An antibody Fv against an archaeal DUF1697 protein

A surface that mixes charged and nonpolar side chains poses a problem of exchange: whatever covers it displaces water, and each polar group it buries needs a new partner. The target here, a DUF1697 domain-containing protein from Archaea, presented such a surface to an antibody Fv. Every structure and binding outcome described here was computed by a model, and none was measured.

Target sequence: MDRGVAFIRGIGMFGRNNYRKEEILECLDQIKSFRIVGMYGNDNVIFEKEGMHYASAGKAIEDALERKFGKKFYVTTRSISTIKAIAEKFGNQML

Starting Fv: VH: QVQLVQSGAEVKKPGASVKVSCKGSGYTFTNHIIHWVRQAPGQRLEWIGEIDPENGETRYNQKFKGRVTLTVDISASTAYMELSSLRSEDTAVYYCARSMKQMPLLDIWGQGTLVTVSS VL: DVVMTQSPLSLPVTPGEPASISCRSSQSLQHSEGNSYLNWYLQKPGQSPQLLIYGMIFQLSGVPDRFSGSGSGTDFTLKISRVEAEDVGVYYCMQLLQTPFTFGQGTKVEIK

Predicted structure:
């Protein structure tokens, strides 16, 4: 099972936070072969997937949010391993 | 407003059955699992089981298997828990709670239903 | 069954001071990359339980920032950085890794 992070853009447009985490989580809970681990704020989703590409996971999130809220969102996904590797490399560079 | 509203308190004799209802509103009923949890006086919370309203699929705590039946009426957006062969130790507040299907949260709880079993 | 053990069972606190509640599981709740299937609930007097923290560390919307969760595979902590009078009640940890889902005994937080 692959774990990743989805970065959702467009949620905080106009400086408002009109979407509760739970509303977003409920929306994404309907995506098959896709499991939510948790959420930081209302725009960073940690997920697990099985047999789905990261780009496909990002697209599924975009589509689910658009169906629920009626507006376009842009989602970038990264593996959790990639995020950990980047953080470790930057830390080494700073030392 | 998302809420779960349960049926009223019940007084039963040992050996009887009780059926508690839990009506969901403010959300799509079939999109969430309904869990049942009880709390005897002064005791910890105890999970009884769950039902997926979309397909009727259930999971039970083995402690209650054979005595508990979970059902739903989708058209009424209502879940039911029936507990049979009641004993005095079944005296408790019974809660329903909803959860996402793939991310188990019990985020919205009913108000609770007191079931008293006494001779 | 996964046994959940809380300590302390009673926690008298002074408003404005920090509080810490421990929860231990009889087996690892960790699924893979460090997150654990562990929720924290508060049951205020005369009320239903309310979810505070899910997945060990994630706050629900509307939960004050003074509540935070941490831990490992078997040892978990709920912290309240500055206790307020409205925080009184019984705190429960709950594991959601495997059925039957199980709760700790509860930690009663009260103003001394």
């Amino acid at each position: 099972m692959d774990r990743g992070v989805a970065f959702i853009r467009g949620i905080g447009m106009f400086g408002r936070n009109n979407y509760r985490k739970e509303e977003i989580l409920e929306c994404l809970d309907q995506i098959k072969s896709f499991r939510i681990v948790g959420m930081y704020g209302n725009d960073n989703v940690i997920f697990e997937k099985e047999g789905m590409h990261y780009a496909s996971a990002g697209k599924a999130i975009e589509d689910a949010l658009e169906r629920k809220f009626g507006k376009k969102f842009y989602v970038t996904t990264r593996s959790i391993s990639t995020i950990k590797a980047i953080a470790e490399k930057f830390g080494n560079q700073m030392l | 407003q998302v809420q779960l509203v349960q049926s009223g308190a019940e007084v039963k004799k040992p050996g009887a059955s009780v059926k508690v209802s839990c009506k969901g509103s403010g959300y799509t009923f079939t999109n969430h699992i309904i869990h049942w949890v009880r709390q005897a006086p002064g005791q910890r919370l105890e999970w009884i089981g769950e039902i997926d309203p979309e397909n009727g699929e259930t999971r039970y705590n083995q402690k209650f298997k054979g005595r508990v039946t979970l059902t739903v009426d989708i058209s009424a957006s209502t879940a039911y828990m029936e507990l049979s062969s009641l004993r005095s130790e079944d005296t408790a507040v019974y809660y329903c709670a909803r959860s996402m299907k793939q991310m188990p949260l019990l985020d919205i709880w009913g108000q609770g239903t007191l079931v008293t079993v006494s001779s | 069954d996964v046994v959940m053990t809380q300590s302390p069972l009673s926690l008298p606190v002074t408003p404005g001071e920090p509080a810490s509640i421990s929860c231990r599981s009889s087996q690892s709740l960790q699924h893979s990359e460090g997150n654990s299937y562990l929720n924290w609930y508060l049951q205020k007097p005369g009320q239903s339980p309310q979810l505070l923290i899910y997945g060990m560390i994630f706050q629900l919307s509307g939960v004050p920032d003074r509540f935070s969760g941490s831990g490992s595979g078997t040892d978990f902590t709920l912290k309240i950085s500055r206790v307020e009078a409205e925080d009184v009640g019984v705190y429960y940890c709950m594991q959601l890794l495997q059925t039957p889902f199980t709760f700790g005994q509860g930690t009663k937080v009260e103003i001394k």

Residues are numbered sequentially along each chain, not by an antibody convention. Each variant was made from the best design so far, the incumbent, and compared with it. The model could not place the starting Fv reliably on the target, so its residues had no assignable contacts.

The first variant carried light-chain H31Y, exchanging an imidazole in CDR-L1 for a larger phenol. By the model, it was less likely to bind. Its placement remained uncertain, leaving no contacts to explain the decline.

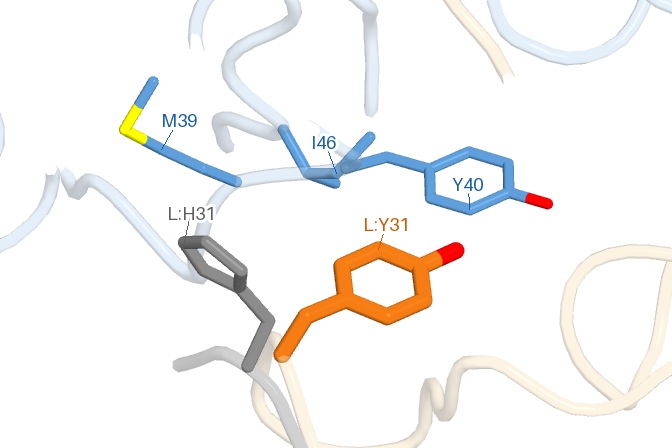
Light-chain H31Y near target Met39, Tyr40 and Ile46, with the old binder laid onto the new pose, the old side chain gray, the new one orange and target residues blue. The close-ups each come from a single predicted structure, whose polar contacts are dashed; only those that persist from model to model count as bonds in the text.

Heavy-chain M100Y and light-chain N35Y/Y54W then put larger, aromatic side chains into CDR-H3, CDR-L1 and the framework. This combination was predicted to bind more weakly than the start. No dependable pose emerged, and no single mutation could be blamed.

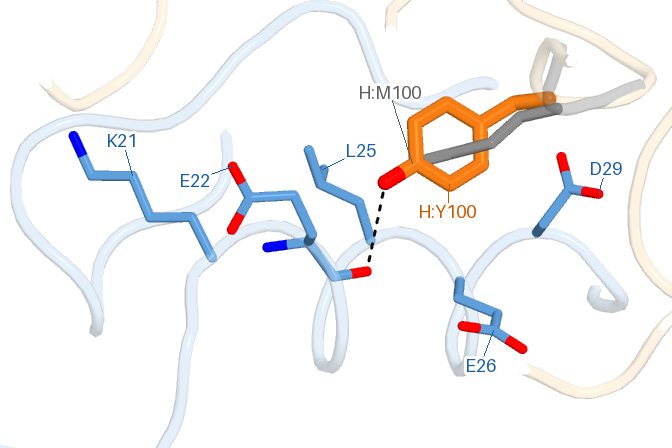
Heavy-chain M100Y with target Lys21, Glu22, Leu25, Glu26 and Asp29.

Light-chain E33R/G34D/S61N reversed one charge in CDR-L1, added another beside it and placed an amide in CDR-L2. The model judged it less likely to bind, again without a trustworthy interface to show why.

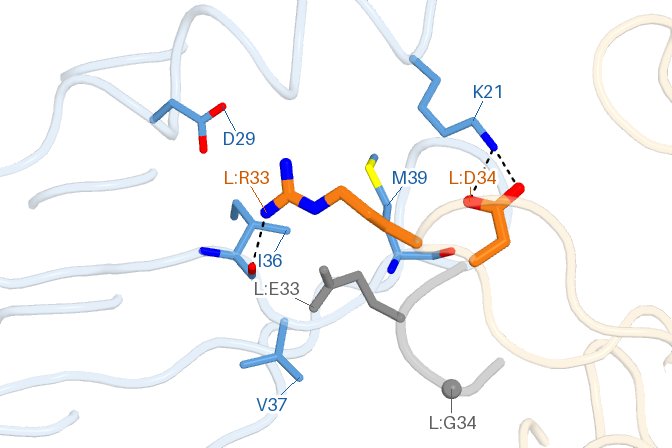
Light-chain E33R/G34D near target Lys21, Asp29, Ile36, Val37 and Met39, with the old binder laid onto the new pose.

In light-chain N35F/I57R/S61T, CDR-L1 received a phenyl ring, and CDR-L2 a positive charge and a branched alcohol. Predicted binding was weaker, and the orientation of the Fv stayed unresolved.

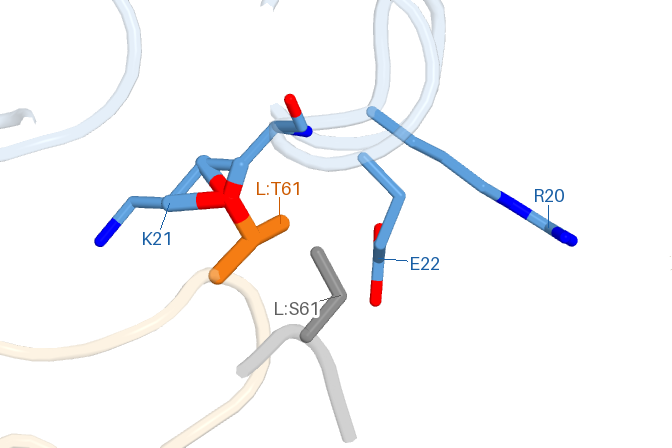
Light-chain S61T with target Arg20, Lys21 and Glu22.

Light-chain Q59I replaced a CDR-L2 amide with a branched hydrocarbon. It too was less likely to bind, by the model, for reasons the uncertain structure could not reveal.

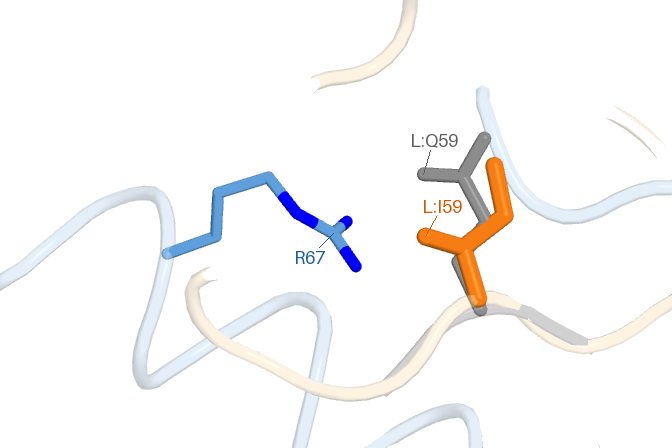
Light-chain Q59I near target Arg67, with the old binder laid onto the new pose.

Heavy-chain N31T, in CDR-H1, came with light-chain E33D/Y54V, which shortened an acid and removed a framework ring. The variant was predicted to bind more weakly and had no settled position. The start remained the incumbent.

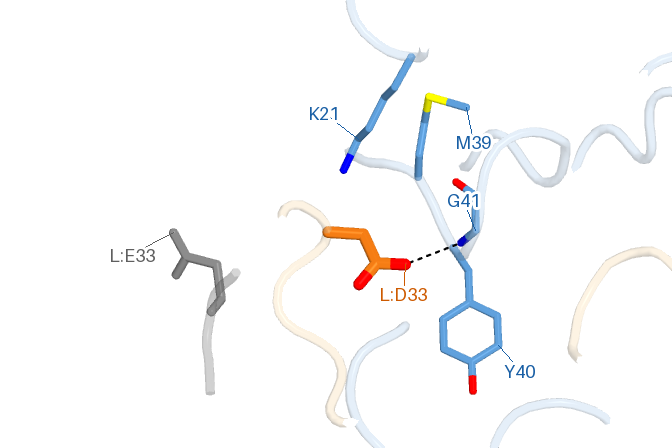
Light-chain E33D near target Lys21, Met39, Tyr40 and Gly41, with the old binder laid onto the new pose.

Heavy-chain M103L exchanged a flexible thioether in CDR-H3 for a branched side chain of similar size. The variant was more likely to bind, by the model, and became the incumbent. An interface was now defined: heavy-chain Leu103 lay against target Leu25 and Ile36, while its backbone hydrogen-bonded to target Asp29. Leucine probably fitted this nonpolar patch between helix and strand better than methionine, with less conformational freedom to lose.

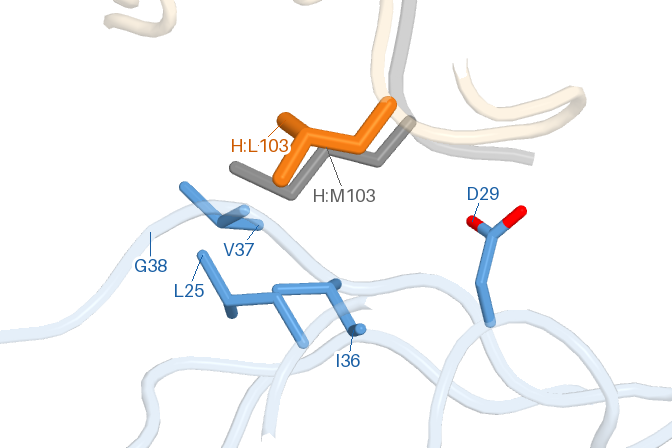
Heavy-chain M103L with target Leu25, Asp29, Ile36, Val37 and Gly38.

Light-chain L60A trimmed a CDR-L2 leucine that had rested against target Glu22. The Fv was predicted to bind more weakly, and its pose became uncertain again. A methyl group was presumably too short to cover the nonpolar stem of the glutamate.

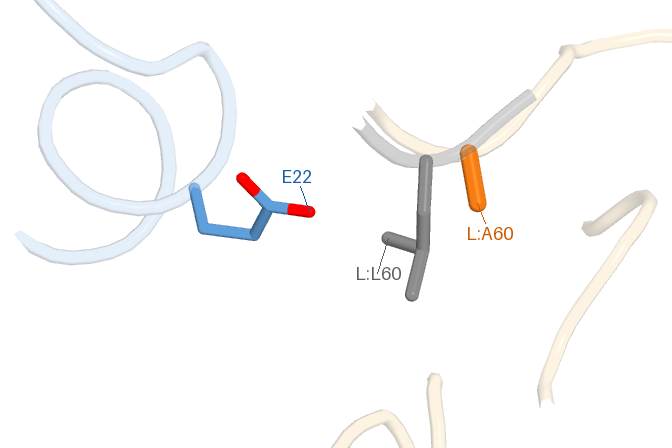
Light-chain L60A with target Glu22.

Light-chain S61H altered the next residue, a serine that hydrogen-bonded to the backbone of target Lys21 and, through both backbone and side chain, to target Glu22. The model found this variant far less likely to bind and could no longer place it. An imidazole probably could not reproduce the close geometry of the small hydroxyl.

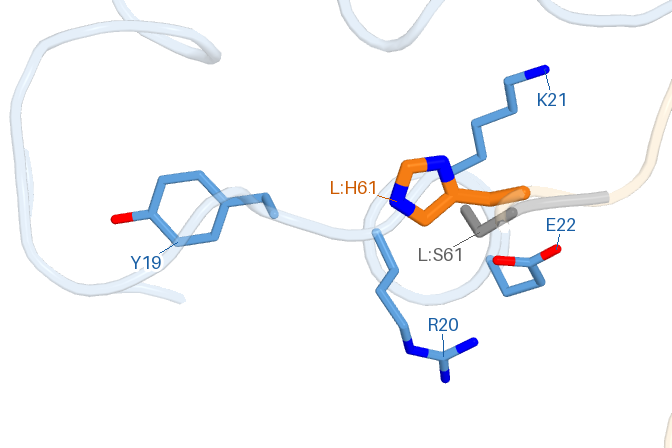
Light-chain S61H laid onto the earlier design's pose, with target Tyr19, Arg20, Lys21 and Glu22.

Heavy-chain N31Q added a methylene to the CDR-H1 amide that touched target Gln30. Predicted binding was much weaker, and no reliable pose remained. Since the functional group was unchanged, the extra reach was the likely difficulty.

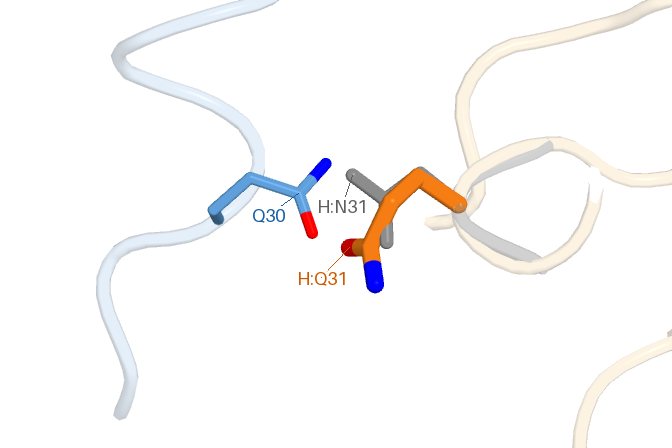
Heavy-chain N31Q laid onto the earlier design's pose, with target Gln30.

Light-chain N35Y replaced a CDR-L1 asparagine that hydrogen-bonded to target Arg3 and Glu48 and lay against target Val37. By the model, the variant was far less likely to bind. Its contacts could not be assigned, but the phenol may have sacrificed those bonds without finding a compensating fit in this version of the loop.

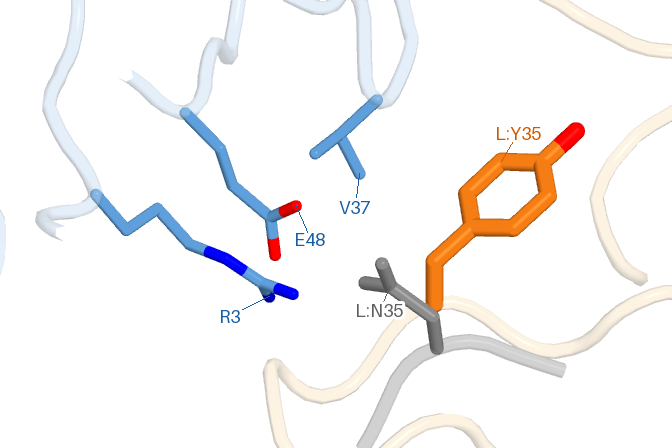
Light-chain N35Y laid onto the earlier design's pose, with target Arg3, Val37 and Glu48.

Heavy-chain L103T was combined with light-chain N35M/Y54T. These changed the leucine on target Leu25 and Ile36, the asparagine bonded to target Arg3 and Glu48, and a framework tyrosine that grazed target Leu25, Val37, Gly38 and Met39. Predicted binding was about the same, and the incumbent was kept. Heavy-chain Thr103 only brushed target Asp29, Arg35 and Ile36, light-chain Met35 lay on target Val37, and light-chain Thr54 made no lasting contact.

The pose had also shifted. Target Glu26 lost its salt bridge to heavy-chain Arg98 and its contact with heavy-chain Met100, but gained hydrogen bonds from heavy-chain Asn31 and the backbone of heavy-chain Thr28. Light-chain Tyr37 lost its bond to target Arg35. Gains and losses may have roughly cancelled.

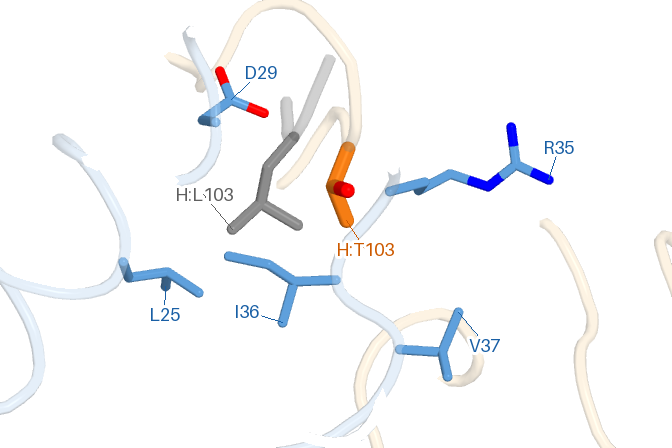
Heavy-chain L103T with target Leu25, Asp29, Arg35, Ile36 and Val37.

Light-chain S61A removed the hydroxyl from the serine bonded to target Lys21 and Glu22. The variant was predicted to bind far more weakly and lacked a dependable pose. Because alanine adds no bulk, the result suggested that the hydroxyl itself mattered.

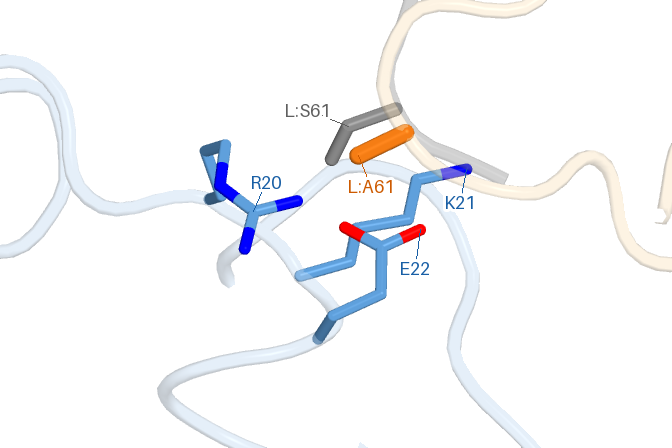
Light-chain S61A laid onto the earlier design's pose, with target Arg20, Lys21 and Glu22.

Heavy-chain M100L was combined with light-chain H31Y/N35F. The methionine had covered target Leu25, Glu26 and Asp29, the histidine had skimmed target Arg35, and the asparagine had engaged target Arg3, Val37 and Glu48. The model found this variant far more likely to bind, and it became the incumbent. Heavy-chain Leu100 kept the methionine's partners. Light-chain Tyr31 bonded through its backbone to target Arg35, and both lay against target Val37 and hydrogen-bonded to its backbone. Light-chain Phe35 rested on target Arg3 and Val37.

Elsewhere, light-chain Ser32 gained a hydrogen bond to target Arg3, and heavy-chain Asn31 gained one to target Glu26. The salt bridge from heavy-chain Arg98 to that glutamate disappeared, as did the bond from light-chain Tyr37 to target Arg35. The new rings plausibly cooperated in covering the valine, although no mutation could be credited alone. Light-chain H31Y and N35F had each appeared in unsuccessful variants of the start, so their value may have depended on context.

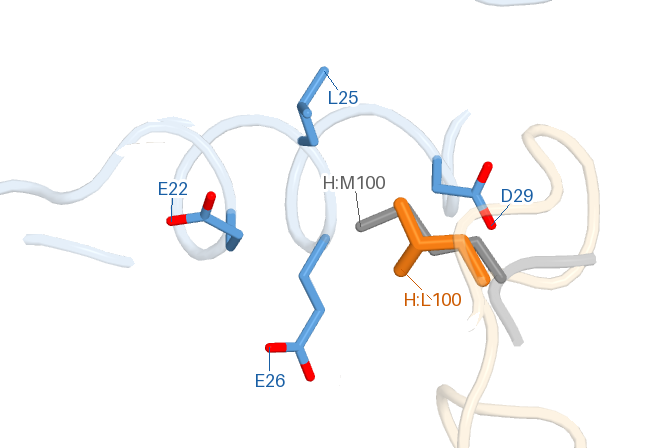
Heavy-chain M100L with target Glu22, Leu25, Glu26 and Asp29.

Heavy-chain H32F substituted a phenyl ring for the CDR-H1 imidazole lying against target Glu26. Much weaker binding was predicted, and the model lost a clear placement. A wholly nonpolar ring was probably a poorer neighbour for the carboxylate.

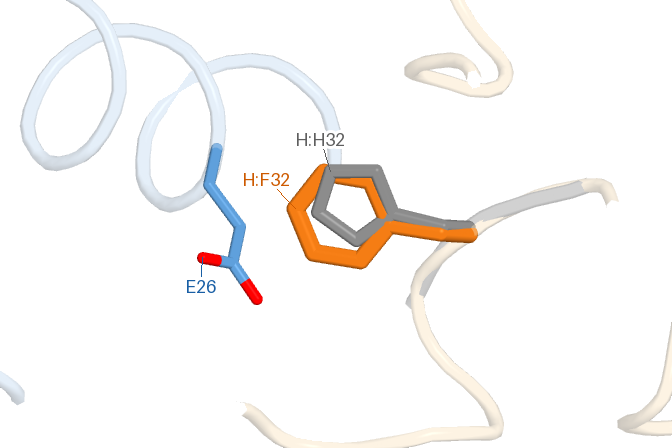
Heavy-chain H32F laid onto the earlier design's pose, with target Glu26.

Light-chain Y37R put a positive charge in place of a CDR-L1 tyrosine that now made only glancing contact with target Arg35. This variant was predicted to bind more tightly and became the incumbent. The new arginine had no consistent target partner, and light-chain Ser61 lost its backbone bond to target Glu22, so the contacts did not explain the gain.

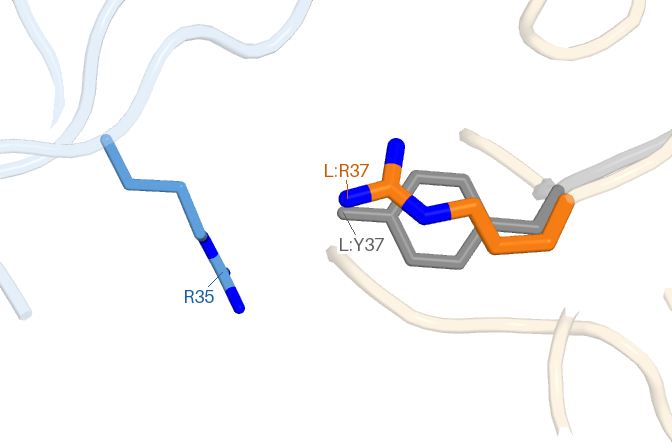
Light-chain Y37R with target Arg35.

Light-chain Y31E exchanged the tyrosine engaging target Arg35 and Val37 for an acid. By the model, the Fv was less likely to bind. The glutamate only grazed the arginine and no longer engaged the valine, suggesting that a nearby opposite charge could not replace the ring's fit and hydrogen bonding.

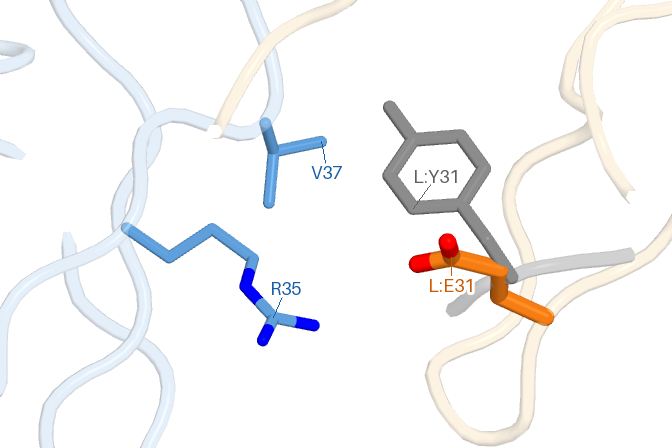
Light-chain Y31E with target Arg35 and Val37.

Light-chain E33D shortened a CDR-L1 glutamate whose backbone hydrogen-bonded to target Arg3. The variant was predicted to bind far more weakly and could not be placed with confidence. A backbone contact did not readily explain such sensitivity to the side chain, though aspartate may have favored a different loop shape.

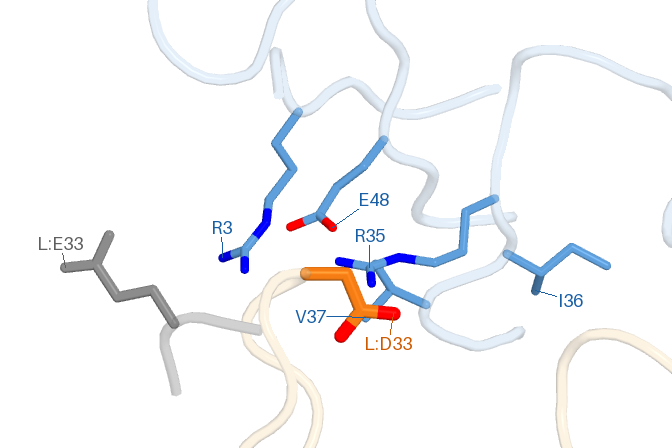
Light-chain E33D laid onto the earlier design's pose, with target Arg3, Arg35, Ile36, Val37 and Glu48.

The best design overall carried heavy-chain M100L/M103L and light-chain H31Y/N35F/Y37R. By the model it was far more likely to bind than the start, although its interface was predicted with only moderate confidence.

Final Fv: VH: QVQLVQSGAEVKKPGASVKVSCKGSGYTFTNHIIHWVRQAPGQRLEWIGEIDPENGETRYNQKFKGRVTLTVDISASTAYMELSSLRSEDTAVYYCARSLKQLPLLDIWGQGTLVTVSS VL: DVVMTQSPLSLPVTPGEPASISCRSSQSLQYSEGFSRLNWYLQKPGQSPQLLIYGMIFQLSGVPDRFSGSGSGTDFTLKISRVEAEDVGVYYCMQLLQTPFTFGQGTKVEIK

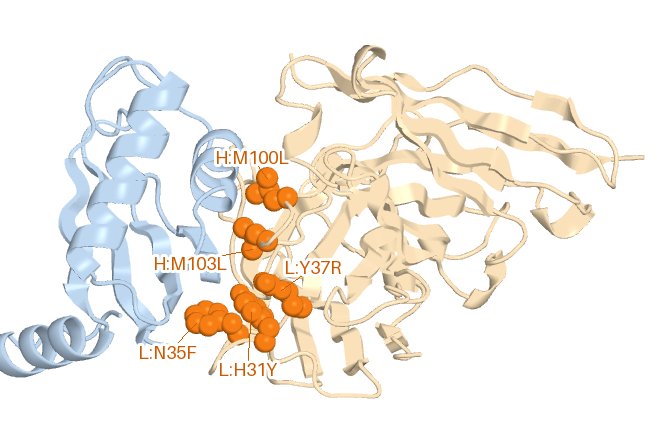
The whole final complex, with the target pale blue, the binder pale orange and the side chains that differ from the start as orange spheres.

On the helical side of this site, the predictions favored compact nonpolar side chains supported by backbone hydrogen bonds. Heavy-chain Leu100 and Leu103 covered target Leu25, the latter reaching target Ile36, while the backbone of heavy-chain Lys101, Gln102 and Leu103 engaged target Asp29. Beside target Glu26 and Gln30, they favored polar residues of a particular size, heavy-chain Asn31 and His32. Around target Arg20, Lys21 and Glu22, they favored the bulk of light-chain Leu60 and the small hydroxyl of light-chain Ser61.

On the strands, the predictions favored aromatic cover. Light-chain Tyr31 and Phe35 lay over target Val37, with light-chain Tyr54 and Phe58 extending the contact toward target Gly38, Met39 and Ile46, and light-chain Ser32 supplying a polar partner for target Arg3 and Glu48. Light-chain Glu33 and Arg37 were preferred for less evident reasons. The changes to avoid were enlarging light-chain Ser61 or removing its hydroxyl, shortening light-chain Leu60 or Glu33, lengthening heavy-chain Asn31, making heavy-chain His32 nonpolar, placing an acid at light-chain position 31, and introducing tyrosine alone at light-chain position 35. Even a difference of one methylene could carry a large predicted cost.